# Shaping a minibinder against peptidase U61

The starting design is a helical, 90-residue minibinder that rests its first two helices against a mostly helical patch of peptidase U61 from Actinomycetes. However plausible, the structures and binding effects described here are computed, not measured.

Target sequence: MRLLVPGDRVALVSPAGPAVPAKVLAGVAVLRSWGLEVTTPVVEPWSLPYLAGSDAARAEEFVTAWCSDVAAVVCVRGGYGCLRMADLVPWKDLPPRLFVGSSDVTVLHAELNAAGRPTVFGPMPGTSDFVDDPVAQQRLRSLLFEGVSSWTAGTPVAPGTARGVLTGGNAALLAAAVGGPRWARPADGAIALLEDIGEEPYRLDRILTQLLRAGWFAPVSGIVLGSWTDCGDVSSVLHDRLSGLGVPILGDFGFGHCAGQWSLPLGVEAVLDTSARSLRLA

Starting design: GKTEEELERLFDEWIPALTAAIRAFVANTDPGDEEKRREDARFLAEELRETGIFTEEETRRLLRRLIRRLEEEGDEGAAALARDLLEEFQ

Backbone model:
Amino acid sequence: MRLLVPGDRVALVSPAGPAVPAKVLAGVAVLRSWGLEVTTPVVEPWSLPYLAGSDAARAEEFVTAWCSDVAAVVCVRGGYGCLRMADLVPWKDLPPRLFVGSSDVTVLHAELNAAGRPTVFGPMPGTSDFVDDPVAQQRLRSLLFEGVSSWTAGTPVAPGTARGVLTGGNAALLAAAVGGPRWARPADGAIALLEDIGEEPYRLDRILTQLLRAGWFAPVSGIVLGSWTDCGDVSSVLHDRLSGLGVPILGDFGFGHCAGQWSLPLGVEAVLDTSARSLRLA
Amino acid sequence: GKTEEELERLFDEWIPALTAAIRAFVANTDPGDEEKRREDARFLAEELRETGIFTEEETRRLLRRLIRRLEEEGDEGAAALARDLLEEFQ
Repeated sequence: MRLLVPGDRVALVSPAGPAVPAKVLAGVAVLRSWGLEVTTPVVEPWSLPYLAGSDAARAEEFVTAWCSDVAAVVCVRGGYGCLRMADLVPWKDLPPRLFVGSSDVTVLHAELNAAGRPTVFGPMPGTSDFVDDPVAQQRLRSLLFEGVSSWTAGTPVAPGTARGVLTGGNAALLAAAVGGPRWARPADGAIALLEDIGEEPYRLDRILTQLLRAGWFAPVSGIVLGSWTDCGDVSSVLHDRLSGLGVPILGDFGFGHCAGQWSLPLGVEAVLDTSARSLRLA
Repeated sequence: GKTEEELERLFDEWIPALTAAIRAFVANTDPGDEEKRREDARFLAEELRETGIFTEEETRRLLRRLIRRLEEEGDEGAAALARDLLEEFQ
């Protein structure tokens, strides 16, 4: 994964929902304060107010950013819309670029990782999760500029070790992608990263059950659970749905929709060790 | 024309965001580097104007309120950048 240096150019894109202008300005200022040159996305009113533009416009912005002379493409906000635009992107033709996003952007991570490209699951500059959270900012900055390759966090849930490619993201979005034209299970031995927000326990049960029924977990060799903000008490659902897989599980890792979230790479090989509470790139 | 109610809602939204932006610049700039501080102020002024959300007078009102809060909190570094930013709209 190529590291950023001061002076590098970054393109912000809006593949999903519209971002609040005040938050975008603040997020751009943060990135600029790191020494980056930042281009802002075009945000246009659309008849569906939860989308930052038509599917075609969002896809065109995305492809244009990837094909420009930038070091990184960074999603400004999640929300909804990435699944709608994903079919319009020529994934195999995109040049290599550093890519950052989370939440709804999980769908785009899956496409890029399937094409052999590492990505970064982390906070987005047009959100309060980034703008109002200096710890989350510093954790993203360290990964992008310094190449952090080891994390000690979380609580052992099921013991063991695993080695495999990091995959996953937002659980609801992983489930929503099932049955799509490029949908595939994780690579054999993959380590699954899972988080969500605002899904009641029975809805989380449905999401995990859909993934289990689709065979998504079949090749998974280990699990790292992030945050479950505003989901109520999900510990019973996570235990019930996942414990039967017989793989090591590290919980409460502190990535996803949470304060001070860790930024983590996807599409790269790692070693999970629950007794050491560690995740380390291989 | 915005109503005063609409303007107040925008100020409530924008003051925390501008404060975060200003503090980010201050945290990554040497305290005595006035030239960099003015460069950051010009950048923020250009970004604010590009939004098209506020008139010049509304921007001055917003920034005076922001400066007052930063001074009351004793955040002199942020207040200095905010004053340079206000100067861009004089």

Along binder helix 1, E13, W14 and A17 cover target V20, P21, A22 and L25. Binder A24 meets target V30, F25 lies against target A29, R32 and S33, and N28 hydrogen-bonds to target S33 and R141. From helix 2, F43 reaches target R32 and E47 reaches target L25, while binder loop residue I53 touches target P21.

Each step changes the baseline, the best design so far.

## Step 1: L18K+N28S

Problem: What do a lysine and a serine in helix 1 do?

Solution: Computed binding goes down sharply. L18 grazes target L25, and N28 hydrogen-bonds to target S33 and R141. Serine may be too short to keep those bonds, but the variant has no reliable placement, so its contacts are unknown. The starting design stays.

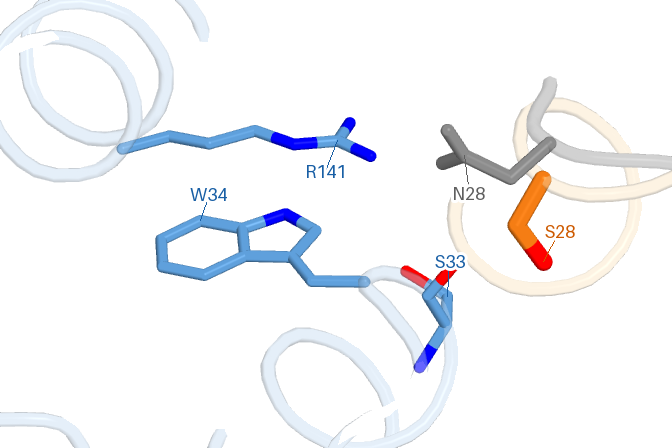
N28S overlaid on the earlier pose near target S33, W34 and R141, with the old side chain gray, the new one orange and target residues blue. Here and below, any dashes link polar atoms that lie close in one sampled model; the text follows the consensus of the predictions, so the two can differ.

## Step 2: E13Q+A24E

Problem: How does moving a negative charge along helix 1 fare?

Solution: The variant scores far below the baseline and is dropped. E13's contacts with target V20 and A22, and A24's with target V30, give way to an uncertain pose. Glutamate may be a poor neighbor for that nonpolar valine.

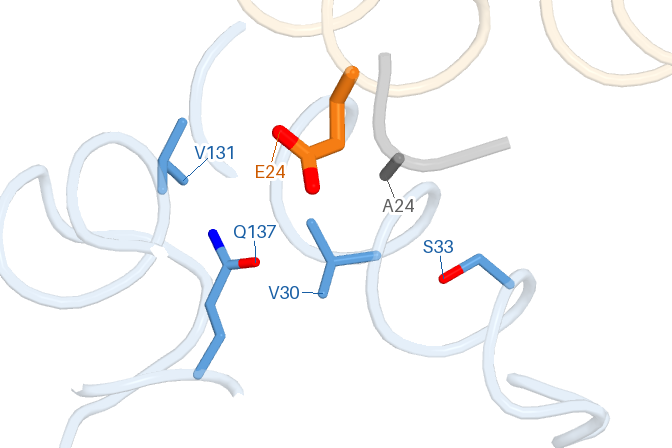
A24E with target V30, S33, V131 and Q137.

## Step 3: F43N+A80K

Problem: What follows from asparagine in helix 2 and lysine in helix 4?

Solution: The pair is computed to be favorable and joins the baseline. F43's contact with target R32 disappears, and binder E47 gains a salt bridge to that arginine, perhaps because the ring's removal frees it. Neither N43 nor position 80 holds a steady target contact, and their effects cannot be separated.

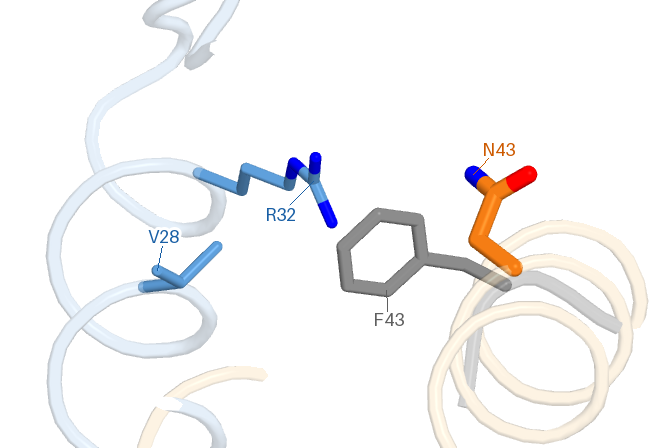
F43N with target V28 and R32.

## Step 4: A20E+A24Y+L44D

Problem: How do two acids and a tyrosine affect helices 1 and 2?

Solution: They are computed to be strongly unfavorable, and the baseline holds. A20 lightly touches target A26 and V131, A24 meets target V30, and L44 brushes target L25. The variant docks unconvincingly, possibly because charge and bulk land on these nonpolar spots.

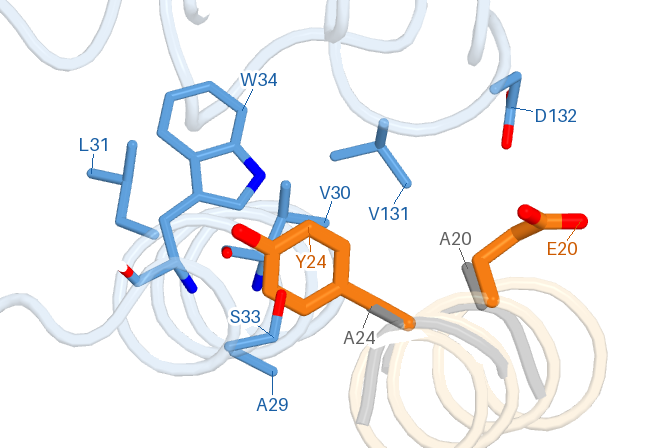
A24Y+A20E overlaid on the earlier pose, with target A29, V30, S33, V131 and D132.

## Step 5: A24G+F25L

Problem: What happens when two neighbors in helix 1 shrink?

Solution: Computed binding goes down steeply, so neither change is kept. The original pair covers target V30, A29, R32 and S33, whereas the variant finds no dependable position. Leucine offers less surface than phenylalanine, and glycine may loosen the helix.

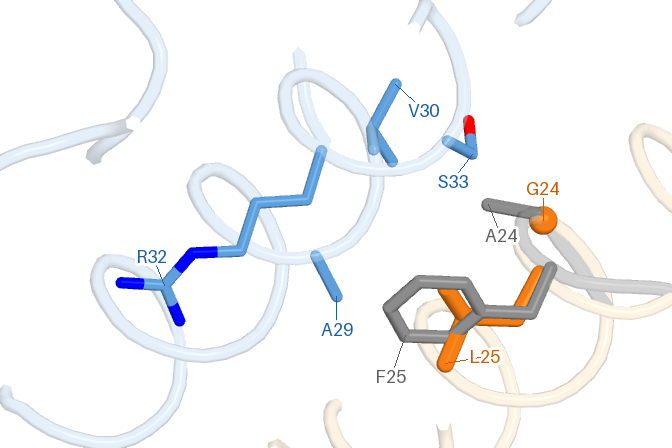
F25L+A24G with target A29, V30, R32 and S33.

## Step 6: A17M+A21I+A24M

Problem: What if three alanines on one face of helix 1 become larger hydrophobic residues?

Solution: This set scores far below the baseline and is discarded. A17 sits against target A22, A21 skims target L25, A26 and A29, and A24 meets target V30. No clear pose remains, suggesting that added bulk pushes the helices apart.

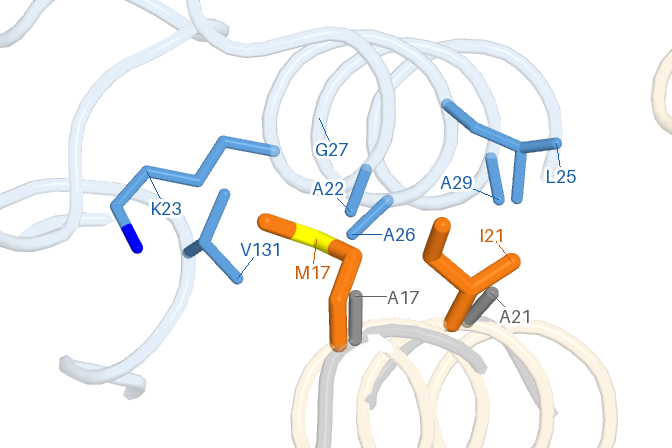
A17M+A21I overlaid on the earlier pose, with target A22, L25, A26 and A29.

## Step 7: A17M+F25S

Problem: How does helix 1 respond when one side chain grows and another shrinks?

Solution: The combination is computed to be very unfavorable, leaving the baseline unchanged. Methionine may crowd target A22, where A17 rests, and serine probably cannot replace the ring against target A29, R32 and S33. The variant's placement is too uncertain to confirm either idea.

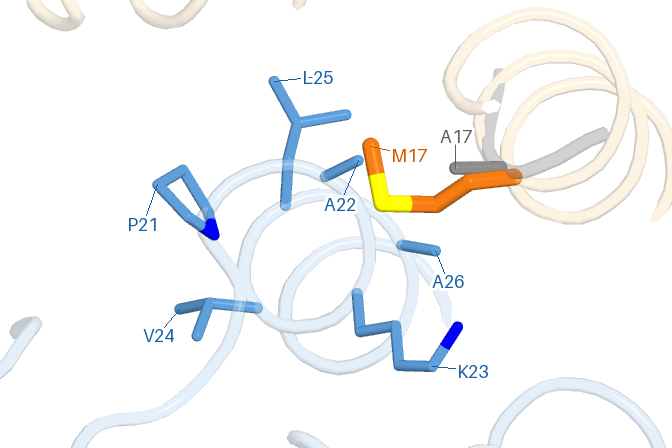
A17M overlaid on the earlier pose, with target P21, A22, L25 and A26.

## Step 8: E13D+A20E+A24G

Problem: What do a shorter acid, an added acid and a glycine do in helix 1?

Solution: Computed binding goes far down, and the baseline stays. The original residues touch target V20, A22, A26, V30 and V131, all nonpolar, while their replacements cannot be placed reliably. Glutamate near target D132 might be repelled, and glycine gives up the methyl group facing target V30.

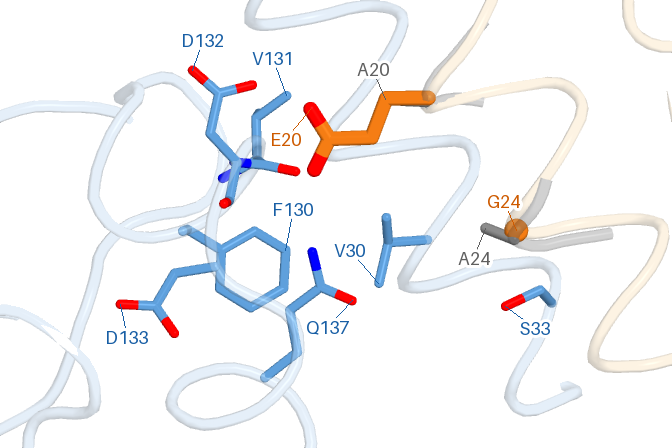
A20E+A24G overlaid on the earlier pose, with target V30, V131, D132 and D133.

## Step 9: A20F+A21K+E47Q

Problem: How do phenylalanine and lysine in helix 1 combine with glutamine in helix 2?

Solution: The variant scores far below the baseline and is set aside. Its binding position is unresolved. Large residues may not fit where A20 and A21 graze target A26, and glutamine lacks the charge behind E47's salt bridge to target R32.

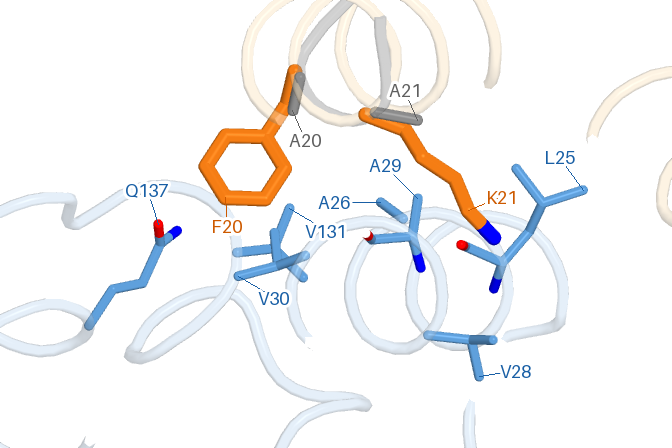
A20F+A21K overlaid on the earlier pose, with target L25, A26, A29 and V131.

## Step 10: A24Y+N28H

Problem: What is the effect of two rings late in helix 1?

Solution: They are computed to be highly unfavorable and are not carried forward. Tyrosine may overfill A24's space beside target V30, and histidine may miss N28's hydrogen bonds to target S33 and R141. No trustworthy pose shows which matters.

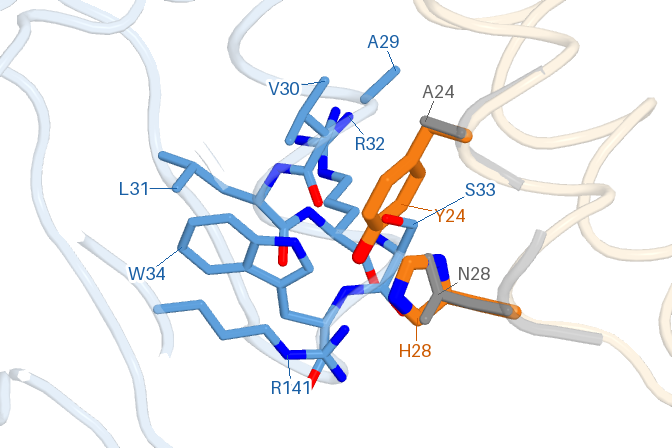
A24Y+N28H overlaid on the earlier pose, with target V30, S33, W34 and R141.

## Step 11: A21T+L44V+E47D

Problem: What comes of threonine in helix 1 and two shorter residues in helix 2?

Solution: Computed binding goes down markedly, so the baseline remains. All three original residues touch target L25, but the variant lacks a settled pose. Threonine and valine branch near the backbone, which may weaken the helices, and aspartate may fall short of E47's salt-bridge partner, target R32.

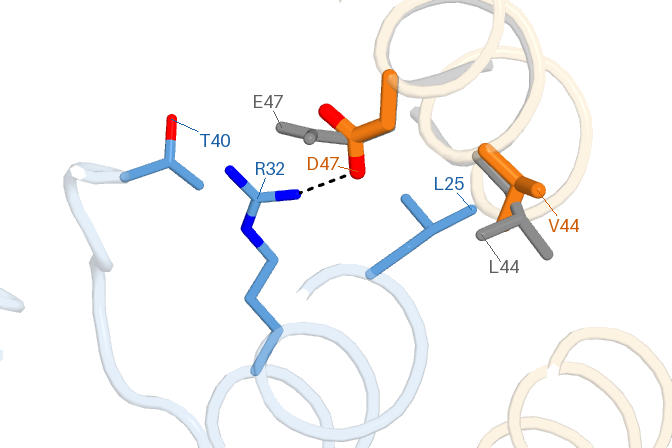
E47D+L44V with target L25, R32 and T40.

## Step 12: D40N+E47M

Problem: What if two acids in helix 2 become neutral?

Solution: The variant scores above the baseline and replaces it. M47 gives up the salt bridge to target R32 but keeps target L25 and adds target V28 and A29. Broader nonpolar contact plausibly outweighs the lost charge pair. Binder E13 also loses target V20. Position 40 has no stable target contact before or after, though it could contribute indirectly.

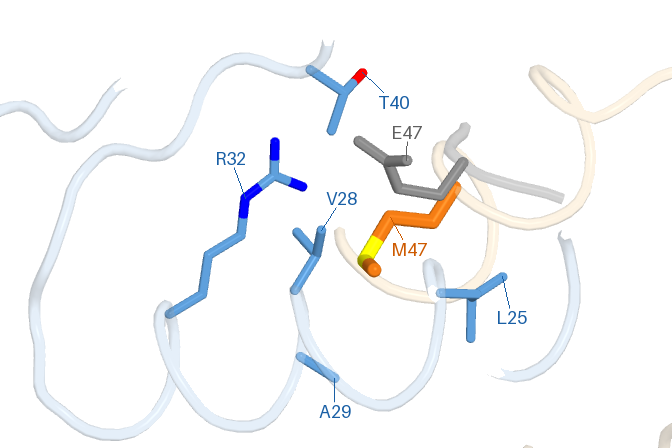
E47M with target L25, V28, A29, R32 and T40.

## Step 13: E13K+A21L+L44A

Problem: How does a charge reversal fare alongside swapping alanine and leucine between helices?

Solution: The set is computed to be strongly unfavorable, and the baseline stands. E13 rests on target A22, while A21 and L44 both brush target A29. With the changes, docking becomes uncertain. Leucine may crowd position 21, and alanine may leave a hollow at 44.

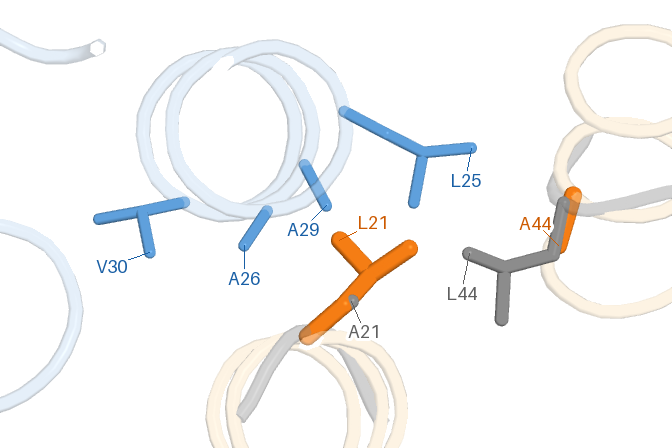
A21L+L44A overlaid on the earlier pose, with target L25, A26, A29 and V30.

## Step 14: A20V+N43F+A78M

Problem: What do valine in helix 1, a restored phenylalanine in helix 2 and methionine in helix 4 do?

Solution: Computed binding goes up, and all three are kept. V20 settles against target A26 and V131, which alanine only grazes. N43, by now hydrogen-bonded to target R32, becomes a ring lying against target V28 and R32. Binder E39 gains a salt bridge to target R32 and L44 closes on target L25, while M47 loses target A29. Position 78 makes no lasting target contact. Fuller nonpolar contact may explain the gain, but no change is tested alone.

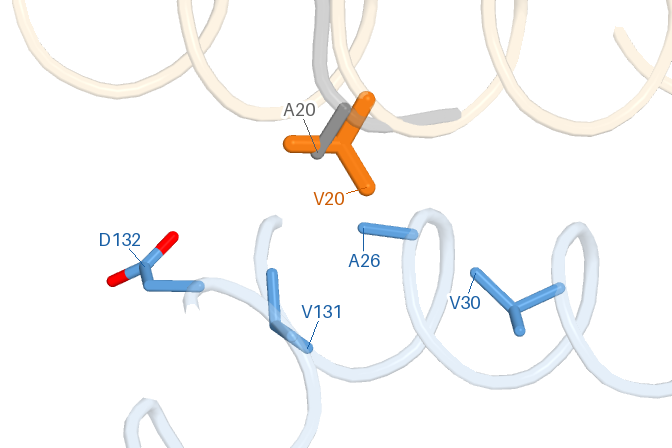
A20V with target A26, V30, V131 and D132.

## The final design

The best design comes from step 14 and carries A20V+D40N+E47M+A78M+A80K relative to the start. It scores far above the starting design, with a confidently predicted interface.

Final sequence: GKTEEELERLFDEWIPALTVAIRAFVANTDPGDEEKRRENARFLAEMLRETGIFTEEETRRLLRRLIRRLEEEGDEGMAKLARDLLEEFQ

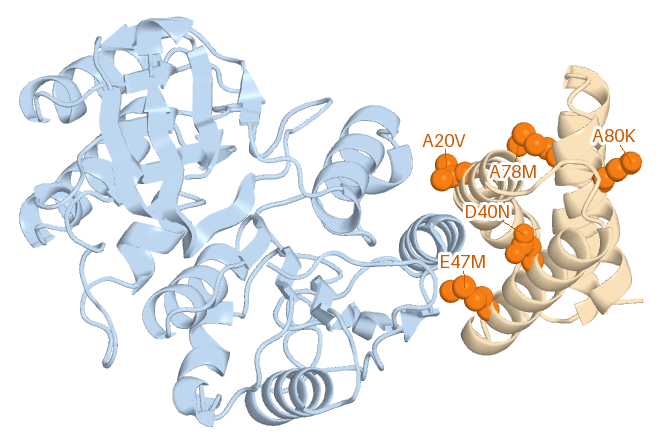
The final complex, with the target pale blue, the binder pale orange and side chains that differ from the start as orange spheres.

## What this target wants

The predictions favor nonpolar cover for target L25 and its neighbors, supplied by binder W14, L18, L44, M47 and L48, with I53 on target P21. Binder F25 and F43 lie against target R32, though asparagine at 43 also appears in improved designs. Polar links come from N28 to target S33 and R141, and from E39 to target R32.

Along helix 1, the predictions favor alanine at 17, 21 and 24, and a modest hydrophobic residue such as valine at 20. Because changes always come in groups, these preferences are inferences. They argue against bulk at those three alanines, glycine at 24, charge at 18, 20, 21, 24 or 44, smaller residues at 25 or 44, and replacing E13 or N28.